# A nanobody against a winged helix DNA-binding protein

The site on this winged helix DNA-binding protein from Erythrobacteraceae poses a problem of mixed chemistry. Its strands expose greasy valine and leucine side chains, while the surrounding loops and helices carry arginines, glutamines and a glutamate. A binder has to cover the nonpolar surface without stranding polar groups away from water.

The target sequence: MNASMVPDLPADREALLATARAIYRNRRLRDDLFGADGTFGEPAWDLLLDLYRASHDRKQVSVTAACAASAVPVTTALRWLGQLERQGLVVRLADPTDRRRMLVSLTPRAIELMETYLAQVVGMREL

The starting nanobody, our first template: QVQLQESGGGLVQAGGSLRLSCAASGNIGSILASGWYRQAPGKERELVAGILWNGVTVYADSVKGRFTISRDNAKNTVYLQMNSLKPEDTAVYYCAVTTYNRGDGYGLKEYWGQGTQVTVSS

All structures and binding effects here are computed rather than measured, and may be mistaken. Residues are numbered sequentially along each chain, not by an antibody scheme.

## CDR2 and the target's strands

The first design carries L52F, and its predicted effect is neutral. The binder's Leu52 rests on target Leu93, whereas the broader phenylalanine also reaches Val91, Arg92, Leu103 and Ser105. Elsewhere, binder Glu44 gains a salt bridge to target Arg99, but hydrogen bonds from binder Tyr37 to target Ala94 and binder Asn54 to target Ser105 disappear. Gains and losses may cancel, and the template stays.

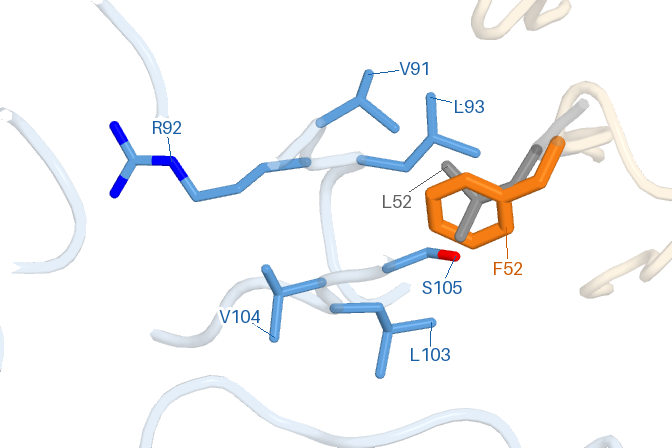
L52F beside target Val91, Leu93, Leu103 and Ser105, with the old side chain gray, the new one orange and target residues blue. Here and below, any dashes link polar atoms that lie close in one sampled model; the description keeps to bonds found in a majority of the models.

With V58A, affinity is expected to stay about the same. Valine and alanine both touch target Leu103, suggesting that valine's extra methyl groups add little here. The swap is not kept.

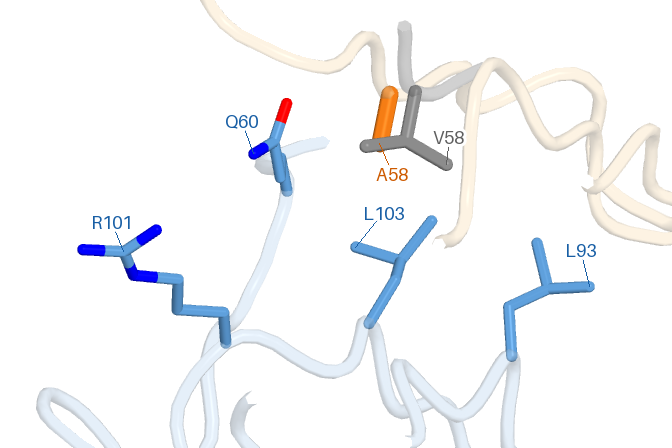
V58A with target Gln60, Leu93, Arg101 and Leu103.

I51V also has a neutral predicted effect and is set aside. Either side chain only grazes target Leu93, so there is little to lose locally, though binder Tyr106 slips off target Gln87.

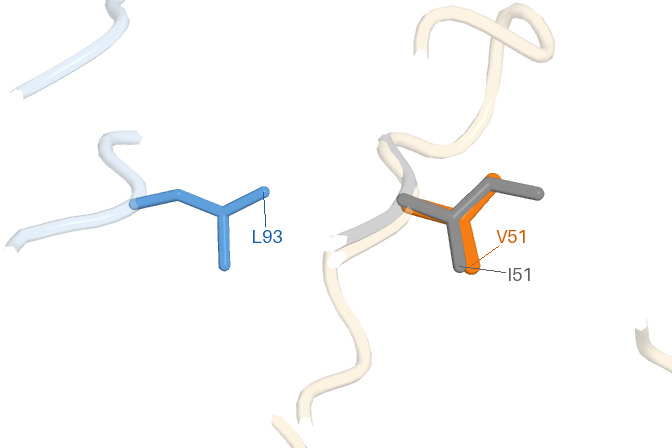
I51V near target Leu93.

## Across the three CDR loops

Combining A33P, Y59T and Y100F is expected to reduce affinity sharply. In the template, binder Ala33 lies against target Leu93, while Tyr59 and Tyr100 merely brush target Arg101 and Arg109, respectively. The variant yields no reliable bound structure. Proline could distort CDR1 by restricting its backbone, but the swaps cannot be judged separately.

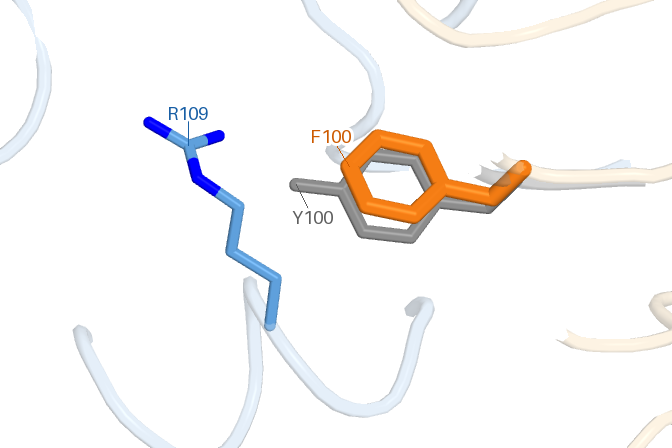
Y100F near target Arg109, with the variant laid onto the template's pose.

For G35L, Y59P and L108V together, the predicted effect is strongly negative, and the binding arrangement becomes uncertain. Binder Gly35 and Tyr59 originally make only glancing contact, while Leu108 covers target Gly88 and Val91. Added bulk at 35, a constrained backbone at 59 or shorter reach at 108 could each be responsible.

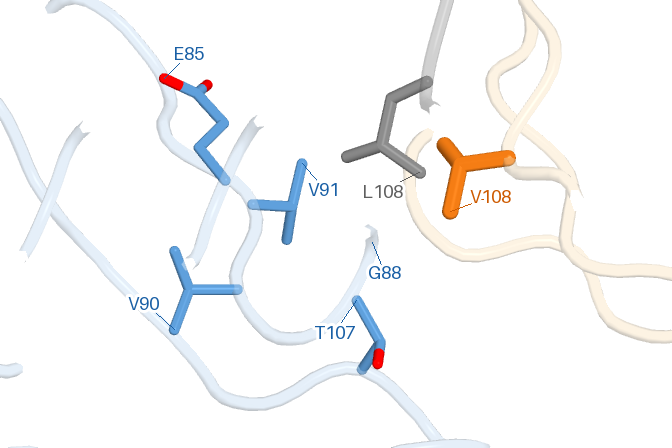
L108V with target Glu85, Gly88, Val90, Val91 and Thr107.

The design with L32A, A33T and V56A is expected to reduce affinity greatly. The template's Leu32 sits among target Val91, Thr107 and Pro108, its Ala33 meets Leu93, and its Val56 meets Gln60. Shrinking nonpolar side chains while placing a hydroxyl beside a leucine plausibly weakens this face, though no dependable complex emerges to show how. None of these triple swaps is carried forward.

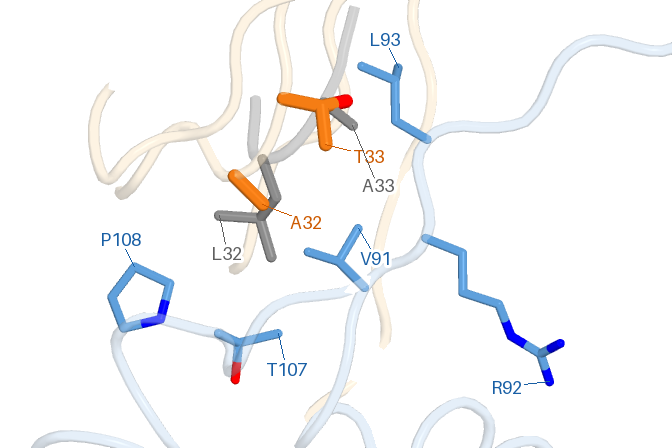
L32A and A33T with target Val91, Arg92, Leu93, Thr107 and Pro108.

## CDR2 and neighboring CDR1

When L52F, V56I and V58A come together, the predicted effect is positive. Binder Phe52 spreads beyond target Leu93 onto Val91, Arg92, Leu103, Val104 and Ser105. Ile56 retains valine's contact with target Gln60 and adds Arg58. The smaller Ala58 moves from target Leu103 to Pro96, which binder Leu47 and Ala60 now touch too, although Tyr37 loses its hydrogen bond to the target.

L52F and V58A are each neutral alone, and V56I is never tested alone, so the gain could come from isoleucine or from the combined fit. This design becomes the template.

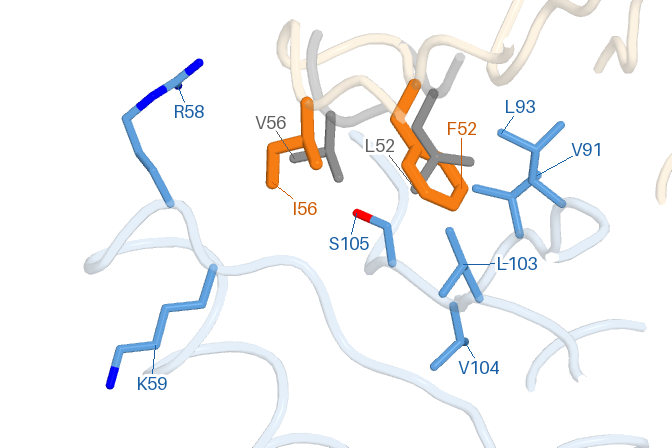
L52F and V56I with target Arg58, Lys59, Val91, Leu93, Leu103, Val104 and Ser105.

S30R is expected to leave affinity essentially unchanged. Serine has no lasting contact with the target, while arginine reaches target Pro108. Proline offers no partner for the charge, which may be why the contact adds so little. Ser30 stays.

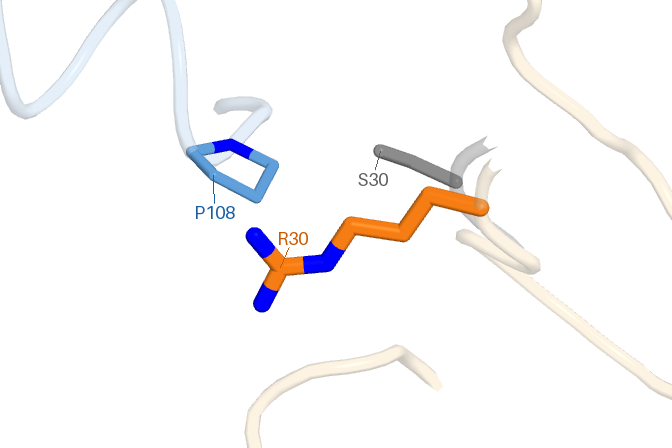
S30R beside target Pro108.

The predicted effect of F52R is severely negative. The binder's phenylalanine covers target Val91, Leu93 and Leu103, and with arginine no credible docked arrangement is found. The likely cause is the cost of stripping water from a charged group and pressing it against hydrocarbon. The template keeps Phe52.

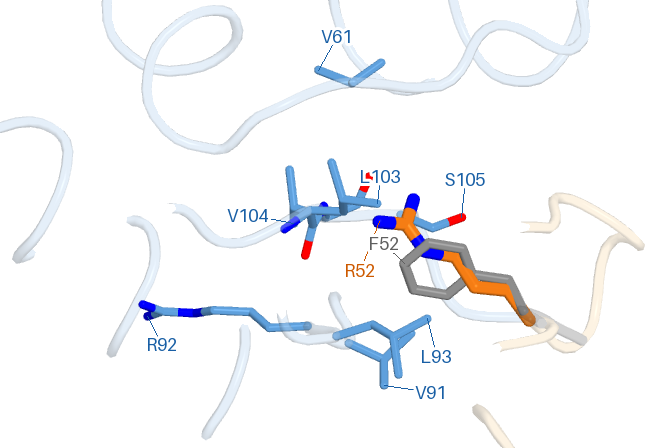
F52R laid onto the template's pose, near target Val91, Arg92, Leu93, Leu103 and Ser105.

N54D makes little difference to predicted affinity. Aspartate preserves the binder's backbone hydrogen bond to target Arg58 and adds a salt bridge to it, but gives up asparagine's hydrogen bond to target Ser105. Binder Phe52 and Ile56 also lose contact with target Arg92 and Gln60, respectively. The new charge pair seems only to offset these losses, and is not retained.

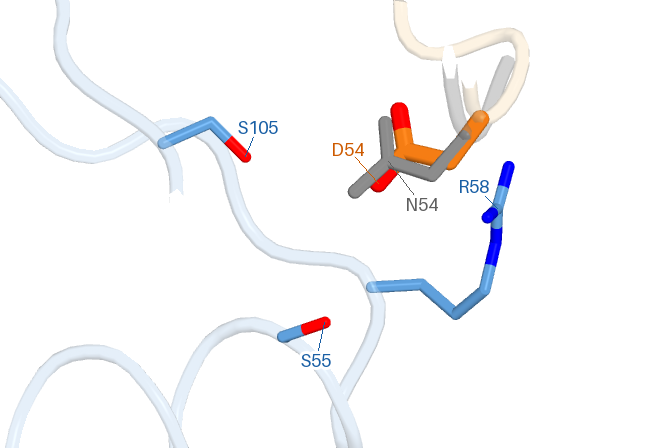
N54D with target Ser55, Arg58 and Ser105.

T57S is expected to enhance affinity, and it joins the template. Both threonine and serine hydrogen-bond to target Gln60 through the binder's backbone, so the contacts do not explain the gain. Removing the branching methyl might let CDR2 settle more comfortably.

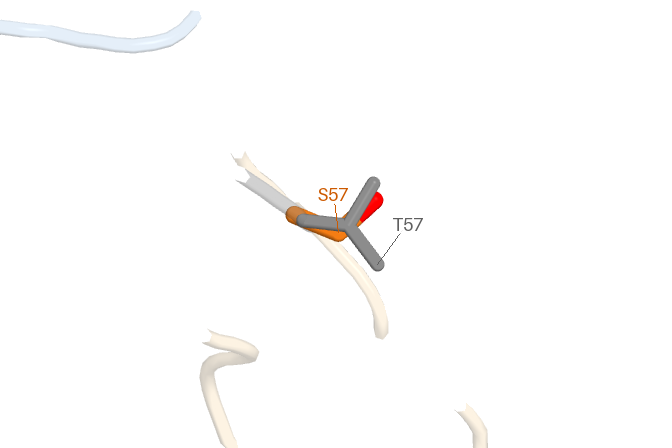
T57S, with no target residue close enough to be drawn.

Together, L32F, F52W and G107Q have a large negative predicted effect and are dropped. The template's Leu32 and Phe52 both lean on target Val91, while its Gly107 skims target Arg86. All these side chains grow, so crowding is a reasonable guess, but the variant has no trustworthy placement and no single swap can be blamed.

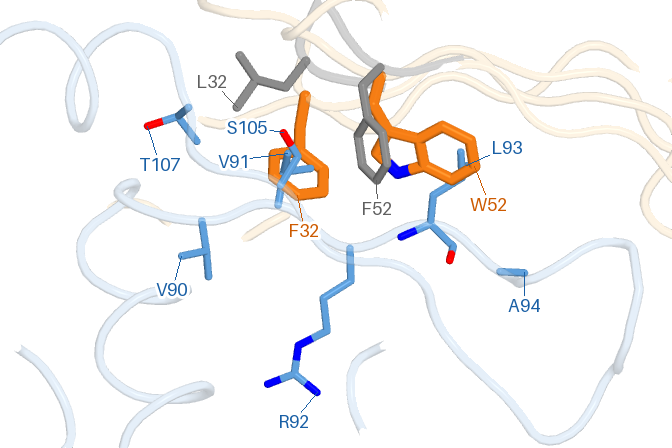
F52W and L32F laid onto the template's pose, near target Val91, Arg92, Leu93, Ser105 and Thr107.

S30R returns on the current template, again with a neutral predicted effect. Arginine reaches target Pro108 where serine has no steady partner, while binder Trp53 loses some packing against target Leu106. The template is unchanged.

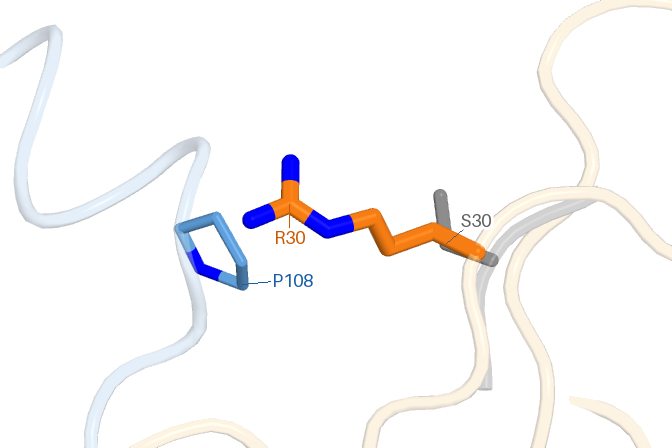
S30R on the updated template, beside target Pro108.

## CDR3 and the helical edge

No appreciable change in affinity is expected from G103D. Neither glycine nor aspartate at this binder position holds a contact with the target, so the added charge presumably stays in water. Gly103 remains.

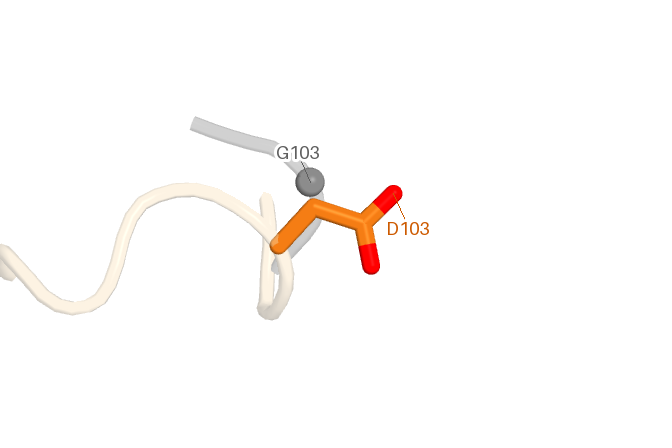
G103D, with no target residue near enough to show.

For L108I, the predicted effect is neutral. The binder's leucine touches target Glu85 and Val91, while isoleucine, branched closer to the backbone, keeps only Glu85. Binder Tyr100 picks up target Gln87, but Leu32 loses target Pro108 and Phe52 loses target Arg92. This reshuffling brings no evident benefit and is not adopted.

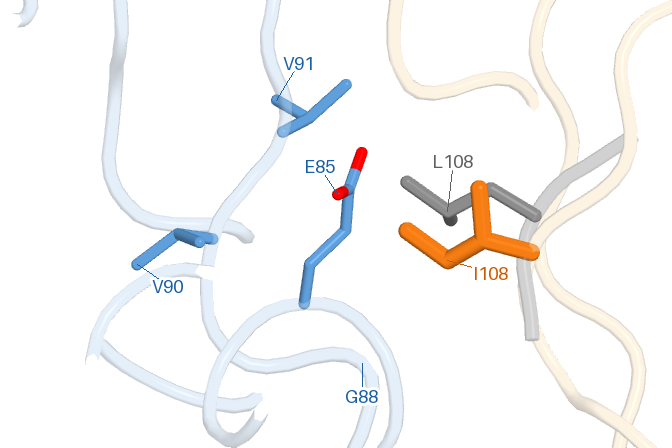
L108I with target Glu85, Gly88, Val90 and Val91.

G107A is expected to enhance affinity and is kept. Glycine only brushes target Arg86, and alanine makes no steady contact, so the benefit appears indirect. Binder Tyr100 now lies against target Thr107 and Arg109 and hydrogen-bonds to the backbone of Arg109. Binder Arg102 also no longer sits close to that like-charged arginine, though Trp53 loses some packing on target Leu106. Alanine allows fewer backbone shapes than glycine and may steer CDR3 into this arrangement.

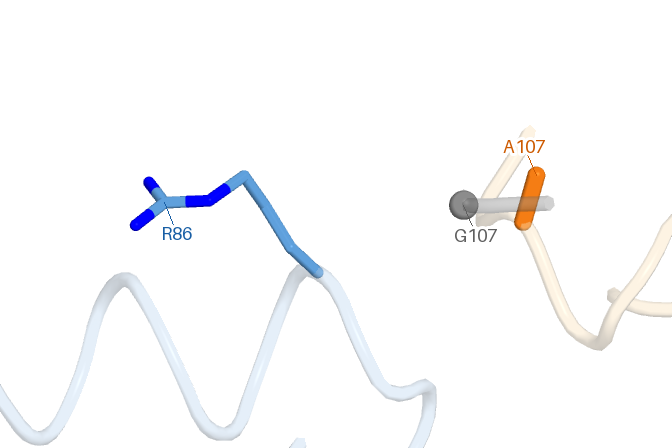
G107A near target Arg86.

## The whole interface

The best design carries L52F, V56I, T57S, V58A and G107A. Its interface is modelled with confidence, and its predicted affinity is far better than that of the starting nanobody.

Its sequence: QVQLQESGGGLVQAGGSLRLSCAASGNIGSILASGWYRQAPGKERELVAGIFWNGISAYADSVKGRFTISRDNAKNTVYLQMNSLKPEDTAVYYCAVTTYNRGDGYALKEYWGQGTQVTVSS

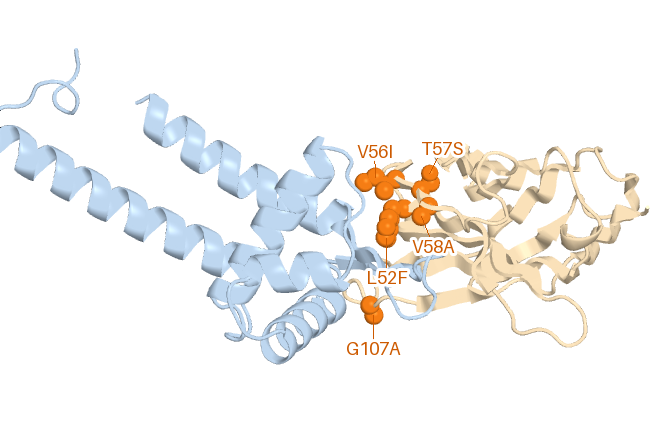
The final complex, with the target pale blue, the binder pale orange and side chains that differ from the start as orange spheres.

The predictions favor a nonpolar center, with binder Phe52 over target Val91, Leu93 and Leu103, and binder Leu32, Thr98 and Leu108 gathered around Val91. Beside it, the aromatic Trp53 covers target Thr107, Pro108 and Ile111 and hydrogen-bonds to the backbone of Leu106, although no swap tests its importance.

Along CDR2, they favor Phe52 combined with Ile56 against target Arg58 and Gln60 and a small Ala58 at target Pro96. Serine is preferred to threonine at 57, where the backbone makes the hydrogen bond. In CDR3, they favor alanine at 107, with the binder's Tyr100 and Tyr106 against target Arg109.

The clearest thing to avoid is arginine at binder position 52. Combinations that introduce proline, trim Leu32 along with its neighbors or enlarge several side chains at once also fare badly in the models. Added charges at binder positions 30, 54 and 103 bring no predicted gain, even when a salt bridge forms.